The binder covers a patch of the endoribonuclease YbeY where exposed β-strands lie between a helix and a glycine-rich loop. This surface mixes nonpolar side chains, charged groups and accessible backbone.

Target sequence: MSTPLEIELVEQAGDWSQFDAEALLAGLPAAVAAHERADGVVTVALADDATLRDLNSRFRGKDRPTNVLSFPAAGIGVGGEDHHLGDVILARETLWREAAEQNKKPEHHFIHLVAHGILHVLGHDHIEDDEAERMEALEVAILAEMGVPDPYAETEAGAAFASSTRN

Starting design, an 80-residue minibinder: SLPEELIEKFKEVADIDVLMKYRAMRILKFFEKEAKTQDFEDVLERYGNRLRKLFEKSGAYSEEEIEKMIKIFKEFYRSQ

Computed backbone of the complex, before any changes:
Amino acid sequence: MSTPLEIELVEQAGDWSQFDAEALLAGLPAAVAAHERADGVVTVALADDATLRDLNSRFRGKDRPTNVLSFPAAGIGVGGEDHHLGDVILARETLWREAAEQNKKPEHHFIHLVAHGILHVLGHDHIEDDEAERMEALEVAILAEMGVPDPYAETEAGAAFASSTRN
Amino acid sequence: SLPEELIEKFKEVADIDVLMKYRAMRILKFFEKEAKTQDFEDVLERYGNRLRKLFEKSGAYSEEEIEKMIKIFKEFYRSQ
């Protein structure tokens, strides 16, 4: 019997009290499952710039802030009872700054970044242009089921996000 | 929680980042669940090996650090 997609939410750092992250993400597993075969658990850690800078330095060799980091599980799971798919870790300050800069609701940007991170955990990528277009289209479809506007719509902010997540 | 207390003890002997913290805590939660229904020492040994594999595959720890953490894991839960 397969385990449906589940999000395990953990609060690591930063002040996330402004929204009910659990409620905001409640429909996301079903929205992802409508488009992707995903059986298992993704850990979503609510953190801060300092946490992501440290992880980015340790695991990517880059000493710079980033909004989200995704770490697919490397087959070091704990057995058949726990299909841990990976971890998605978010930077509070960068998330809020980007939402303001892109004229987006922080809640919408949050749901988008989590969906983006989950797709990375599931093996999607955006290195090549055609991969990016496919991943962005999938994100838009998932977000539409969540009631979140297309983050790549024709706006200066949408174009900036798409450009910043490539290369 | 007991997994969180144990992670703090691990930090006394190794640099535990947030990724390793949550992956270790997941292993510890399953250890606690199985230890309730199976032979404690057998479960302790099996989950010690799973923790060892986690830390080994990260590439971030020496053999000495890993063995210290596994010893701490076993001593911690034996005292509970």
């Amino acid at each position: 019997m397969s385990t449906p997609l589940e999000i395990e939410l953990v609060e690591q750092a930063g002040d996330w009290s402004q929204f009910d992250a659990e409620a905001l993400l409640a429909g996301l597993p079903a929205a992802v499952a409508a488009h992707e075969r995903a059986d298992g658990v993704v850990t979503v850690a609510l953190a801060d710039d300092a946490t992501l800078r440290d992880l980015n330095s340790r695991f990517r060799g880059k000493d710079r802030p980033t909004n989200v980091l995704s770490f697919p599980a490397a087959g070091i799971g704990v057995g058949g009872e726990d299909h841990h798919l990976g971890d998605v870790i978010l930077a509070r300050e960068t998330l809020w700054r980007e939402a303001a800069e892109q004229n987006k609701k922080p809640e919408h940007h949050f749901i988008h970044l989590v969906a983006h991170g989950i797709l990375h955990v599931l093996g999607h990528d955006h290195i090549e242009d055609d991969e990016a277009e496919r991943m962005e289209a999938l994100e838009v479809a998932i977000l539409a089921e969540m009631g979140v506007p297309d983050p790549y719509a024709e706006t200066e902010a949408g174009a900036a996000f798409a450009s910043s997540t490539r290369n | 929680s007991l997994p969180e207390e144990l992670i703090e003890k691990f930090k006394e002997v190794a640099d535990i980042d947030v990724l390793m913290k949550y992956r270790a805590m997941r292993i510890l939660k399953f250890f606690e669940k199985e230890a309730k229904t199976q032979d404690f020492e057998d479960v302790l040994e099996r989950y010690g090996n799973r923790l060892r594999k986690l830390f080994e595959k990260s590439g971030a720890y020496s053999e000495e650090e890993i063995e210290k953490m596994i010893k701490i894991f076993k001593e911690f839960y034996r005292s509970q």

Structures and binding changes alike are computed for each variant, not measured. Each design is built on, and compared with, the best one so far, called the baseline. Substitutions are always in the binder.

## Design 1: Leu19→Phe

Leu19, in the binder's second helix, rests against target Phe59, Phe71 and Asp87. The predicted affinity conferred by Leu19→Phe trails that of the baseline. The variant cannot be placed reliably on the target, so its contacts are unknown. The ring may be too bulky for this site.

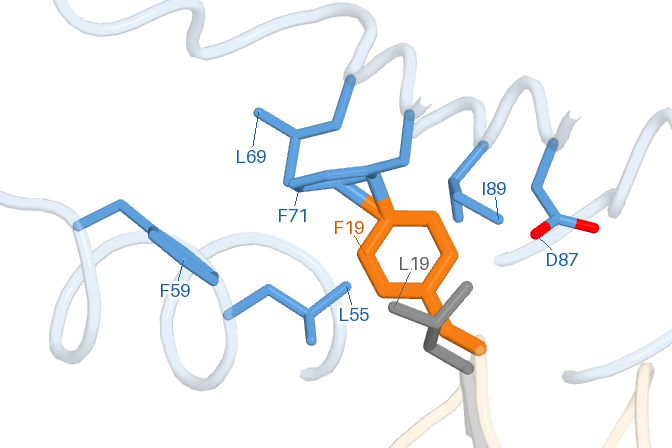
Leu19→Phe near target Phe59, Phe71 and Asp87, with the old side chain gray, the new one orange and target residues blue. Here and below, any dashes link polar atoms that lie close in one sampled model; the text follows the consensus of the predictions, so the two can differ.

## Design 2: Lys57→Glu

Lys57, in the binder's third helix, leans on Ile76 of the target loop. Introduced into the binder, Lys57→Glu improves the computed affinity.

Glu57 only grazes target Ala74 and Gly75, and binder Leu54 also leaves Ile76. Elsewhere, binder Asp17 gains a salt bridge to target Arg58, which may help, but the local contacts do not explain the gain. This design becomes the baseline.

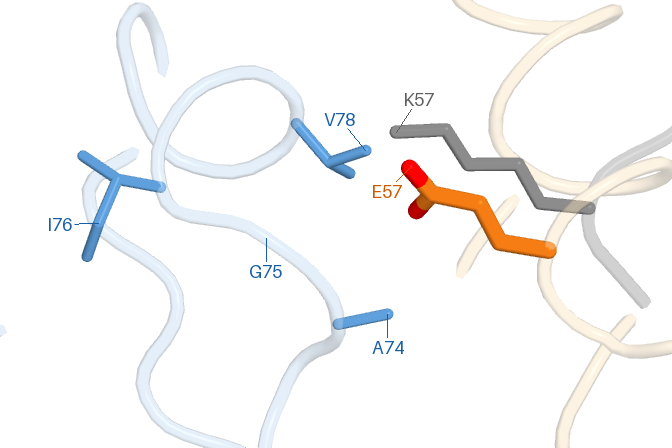
Lys57→Glu beside target Ala74, Gly75 and Ile76.

## Design 3: Phe30→Val and Ala60→Ser

Phe30, in the binder's second helix, lies against target Glu81 and Asp82, while binder loop residue Ala60 brushes target Arg58. With Phe30→Val and Ala60→Ser, the modelled complex seems more tightly bound.

Val30 keeps the Glu81 contact, Ser60 has no lasting partner, and binder Val18 loses target Leu55. A smaller nonpolar group may suit the acidic loop better, though neither substitution can be credited alone. Both are carried forward.

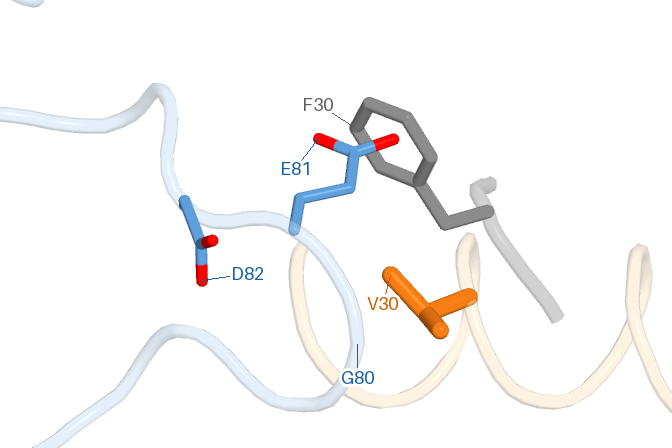
Phe30→Val beside target Gly80, Glu81 and Asp82.

## Design 4: Arg50→Tyr

From the binder's third helix, Arg50 hydrogen-bonds to the backbone of target Val78. When Arg50→Tyr is introduced, the complex is predicted to be weaker.

Tyr50 lies against target Gly77 and Val78, and binder Val18, Val30 and Tyr47 gain packing. These additions apparently cannot replace arginine's hydrogen bond or its positive charge near an acidic loop. Arg50 stays.

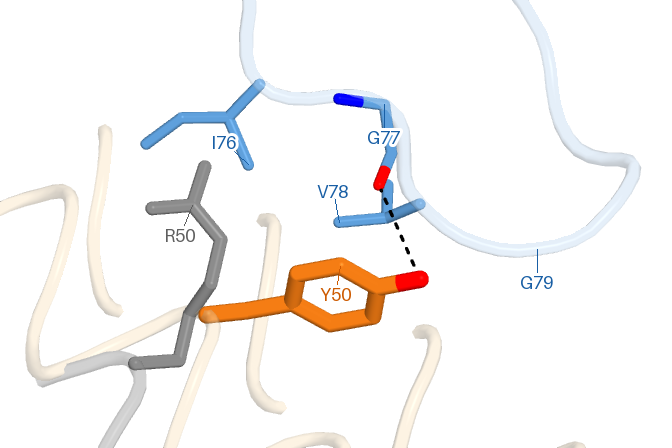
Arg50→Tyr near target Gly77 and Val78.

## Design 5: Tyr22→Leu

Tyr22, in the binder's second helix, touches target Val10 and hydrogen-bonds to target Gln12. The predicted affinity conferred by Tyr22→Leu far exceeds that of the baseline.

Leu22 settles against Val10, Ala45 and Ile89 on the target's strands, where a compact, branched hydrocarbon probably fits better than a polar-tipped ring. Binder Arg23 adds packing with target Ala73 and Asp87, and binder Glu34 bonds to the backbone of target Gly80, although binder Arg26 loses a hydrogen bond to target Thr43. Leu22 joins the baseline.

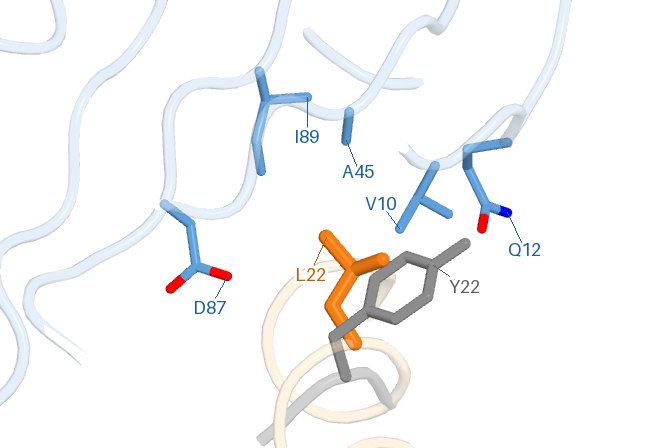
Tyr22→Leu among target Val10, Gln12, Ala45 and Ile89.

## Design 6: Leu22→Met and Arg50→Met

Binder Leu22 occupies that nonpolar patch, while Arg50 now contacts target Val78 and forms a salt bridge with target Glu81. Together, Leu22→Met and Arg50→Met severely compromise the computed affinity.

Met22 trades target Val10 for the polar Gln12 and Asp87. Met50 hardly reaches the target loop, where binder Val30 and Glu34 also lose contacts. Poorer fit, lost charge pairing or both could be responsible, and neither substitution is kept.

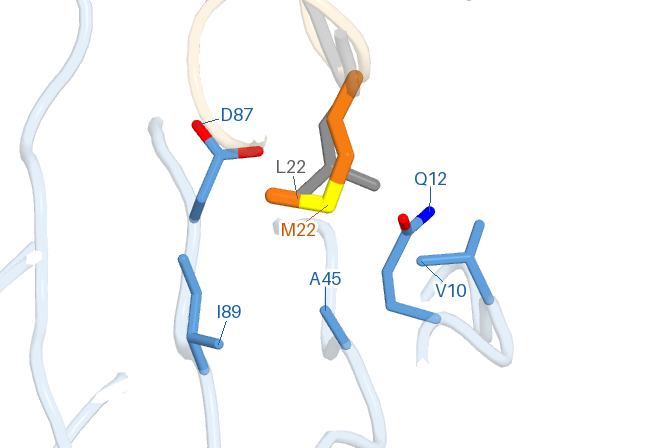
Leu22→Met among target Val10, Gln12, Ala45, Asp87 and Ile89.

## Design 7: Asp17→Met

Asp17, in a binder loop, sits against Leu55, Arg58 and Phe59 of the target helix. With Asp17→Met, the modelled complex seems far more loosely bound.

Met17 retains Arg58 and Phe59 but loses Leu55, and distant contacts rearrange. A short, negative side chain plausibly complements Arg58 and may stabilize the start of the binder's second helix. Asp17 is retained.

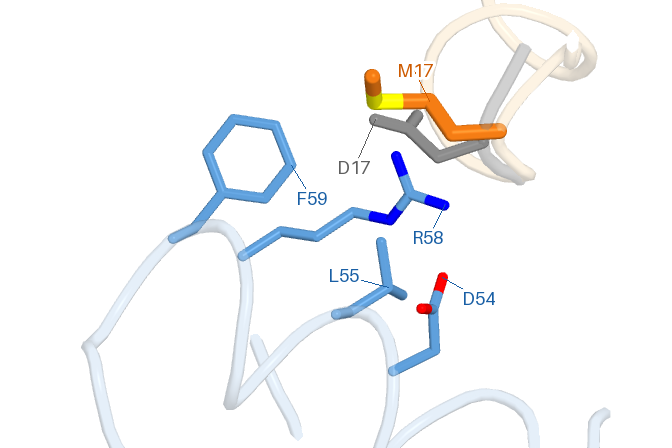
Asp17→Met beside target Leu55, Arg58 and Phe59.

## Design 8: Glu34→Met

Glu34, in the binder's second helix, touches target Gly79 and hydrogen-bonds to the Gly80 backbone. When Glu34→Met is introduced, the complex is expected to be weaker.

Met34 merely skims Gly80, and binder Val30 and Tyr47 lose some loop packing. Glycines offer only backbone, which likely favors a good hydrogen-bonding partner over methionine. The baseline stands.

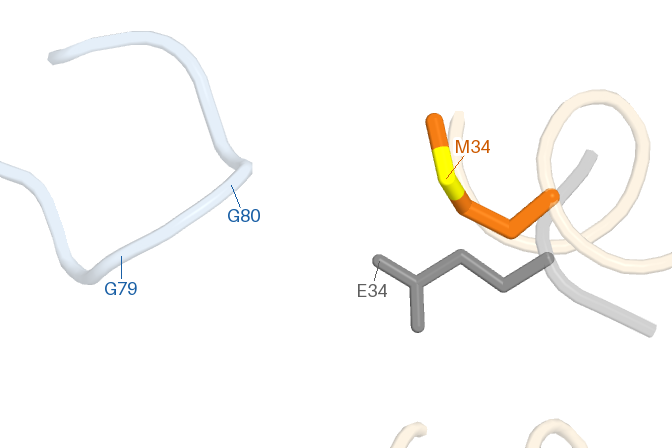
Glu34→Met beside target Gly79 and Gly80.

## Design 9: Leu22→Phe

Binder Leu22 contacts target Val10, Ala45 and Ile89. The predicted affinity conferred by Leu22→Phe falls far below that of the baseline.

Phe22 keeps these partners and adds target Gln12, but binder Arg23 loses its packing against target Asp87. Like tyrosine, phenylalanine may crowd the site and disturb its neighbor. Leucine stays.

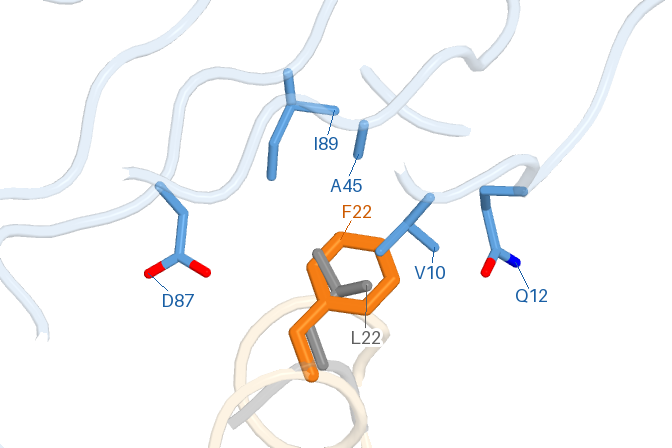
Leu22→Phe among target Val10, Gln12, Ala45 and Ile89.

## Design 10: Arg23→Leu

Arg23, in the binder's second helix, hydrogen-bonds to the target backbone at Phe71 and Pro72, touches Ala73 and forms a salt bridge with Asp87. Introduced into the binder, Arg23→Leu greatly reduces the computed affinity.

No dependable binding arrangement emerges. Leucine can supply neither the hydrogen bonds nor the charge, which probably explains the loss. Arg23 remains.

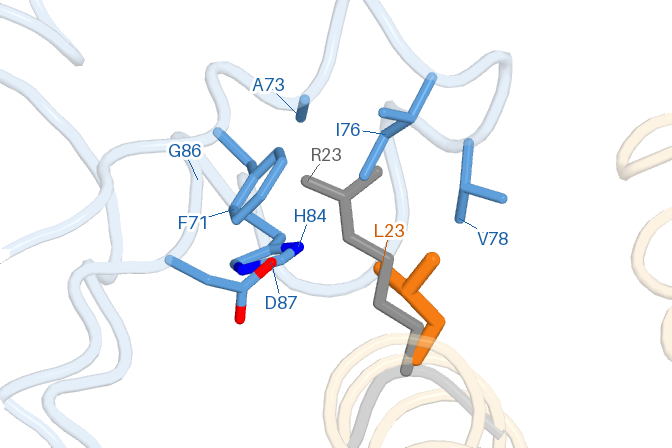
Arg23→Leu near target Phe71, Ala73 and Asp87.

## Design 11: Arg26→Tyr and Tyr47→Leu

Arg26, in the binder's second helix, pairs with target Glu8 and rests on target His84. Tyr47, in the third, touches target Val78 and hydrogen-bonds to its backbone. With Arg26→Tyr and Tyr47→Leu, the modelled complex seems more loosely bound.

Tyr26 meets target Val41, Asp82 and His84, while Leu47 makes no persistent contact. Binder Lys29 takes over the Glu8 salt bridge, apparently without making up for the losses. The two effects cannot be separated, and both substitutions are dropped.

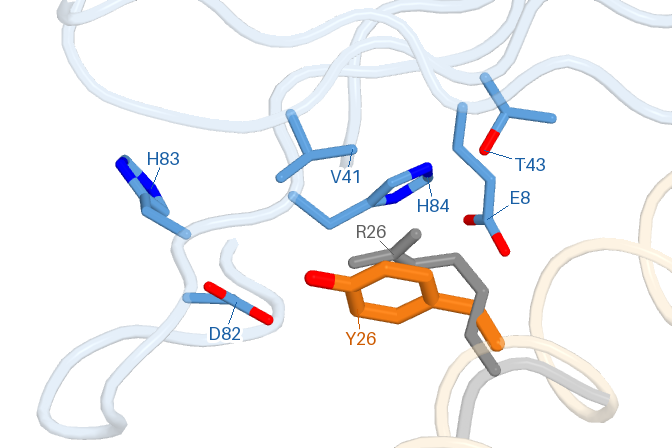
Arg26→Tyr near target Glu8, Val41, Asp82 and His84.

## Design 12: Asp15→Gln

Binder loop residue Asp15 forms a salt bridge with target Arg58. When Asp15→Gln is introduced, the complex is predicted to be much weaker.

Gln15 scarcely contacts Arg58, and binder Asp17 and Tyr47 lose some packing. Since glutamine is polar but neutral, the charge itself probably matters. Asp15 stays.

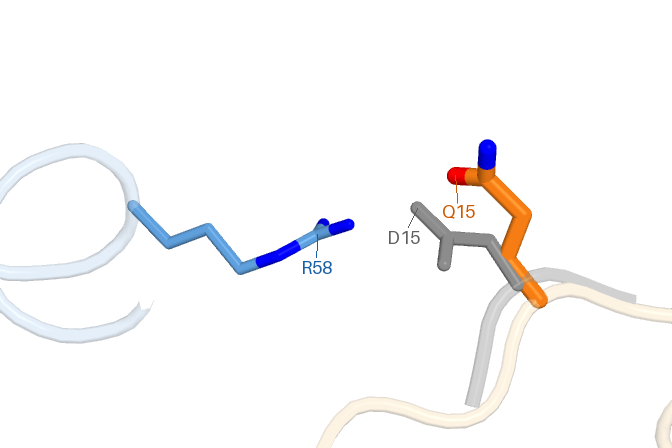
Asp15→Gln beside target Arg58.

## Design 13: Leu19→Met and Arg46→Gly

Binder Leu19 nestles against target Phe59, Phe71 and Asp87, while Arg46, in the binder's third helix, just brushes target Gly79. The predicted affinity conferred by Leu19→Met and Arg46→Gly trails far behind that of the baseline.

Met19 keeps the aromatic partners but loses Asp87, and Gly46 has no stable target contact. Binder Leu22 loses target Ala45, and binder Tyr47 releases target Val78. Methionine may fit less well, or glycine may loosen its helix. Neither is carried forward.

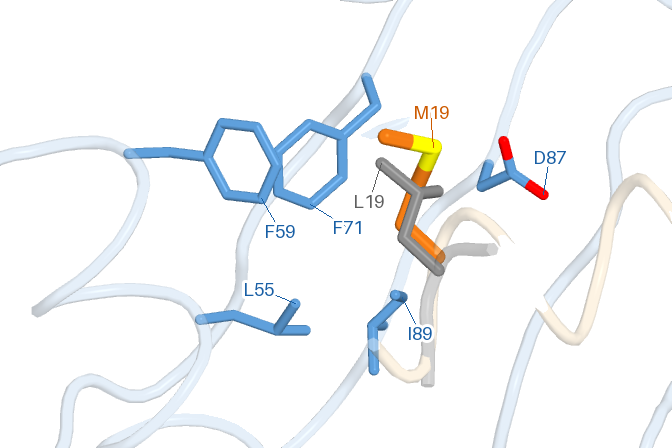
Leu19→Met near target Phe59, Phe71 and Asp87.

## Design 14: Arg23→Gly

Binder Arg23 links the target's Phe71 and Pro72 backbone with Asp87. Introduced into the binder, Arg23→Gly sharply lowers the expected affinity.

Gly23 has no consistent partner, and the binder shifts. Despite some new contacts, binder Leu22 loses target Ile89 and binder Arg26 loses target Glu8. Alongside the leucine result, this suggests that arginine's polar bonds position the helix. The baseline is unchanged.

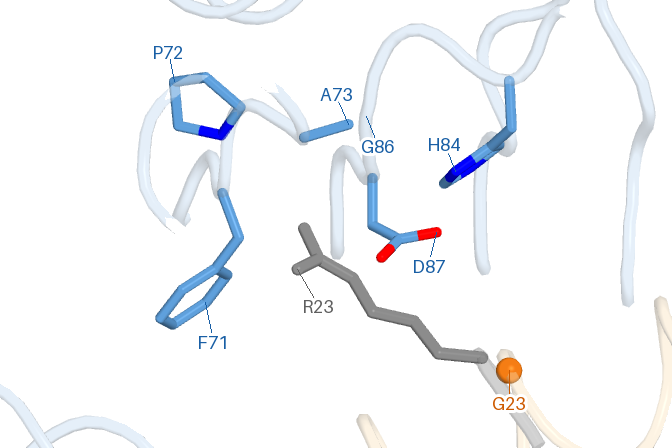
Arg23→Gly near target Phe71, Pro72 and Asp87.

## Design 15: Leu22→Lys

Binder Leu22 covers target Val10, Ala45 and Ile89. With Leu22→Lys, the modelled complex seems much more loosely bound.

Its placement is too uncertain to assign contacts, but burying a charge against this nonpolar patch would likely be costly. Leu22 is kept.

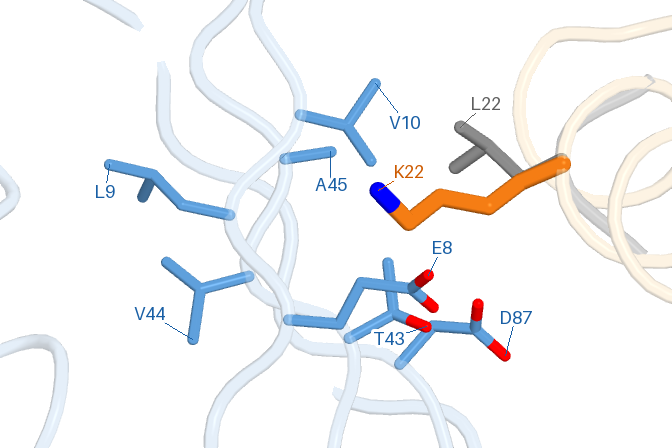
Leu22→Lys laid onto the earlier design's pose, near target Val10, Thr43, Ala45 and Asp87.

## What the target wants

The best overall is Design 5, which carries Tyr22→Leu, Phe30→Val, Lys57→Glu and Ala60→Ser. Its interface is modelled with confidence, and its predicted binding is far better than that of the start.

Final sequence: SLPEELIEKFKEVADIDVLMKLRAMRILKVFEKEAKTQDFEDVLERYGNRLRKLFEESGSYSEEEIEKMIKIFKEFYRSQ

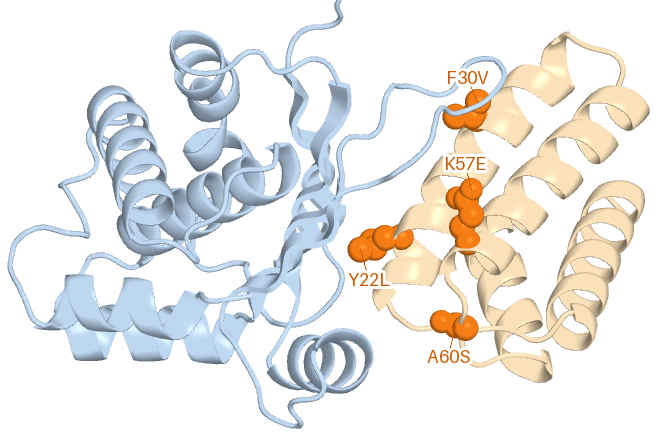
The whole final complex, with the target pale blue, the binder pale orange and side chains that differ from the start as orange spheres.

The predictions favor a core of leucines at binder positions 19 and 22, beside an arginine at 23 that engages target backbone and Asp87. Toward the target helix and its Arg58, they favor aspartates at 15 and 17. Along the glycine-rich loop, they favor the polar contacts of binder Glu34 and Arg50. Binder Arg26, Val30, Tyr47 and Ser60 are supported only by paired substitutions, and Glu57 is favored despite little direct contact.

The predictions argue against aromatic rings at 19 or 22, lysine at 22, and neutral replacements for the charged side chains at 15, 17, 23, 34 and 50, even when the replacement brings extra packing.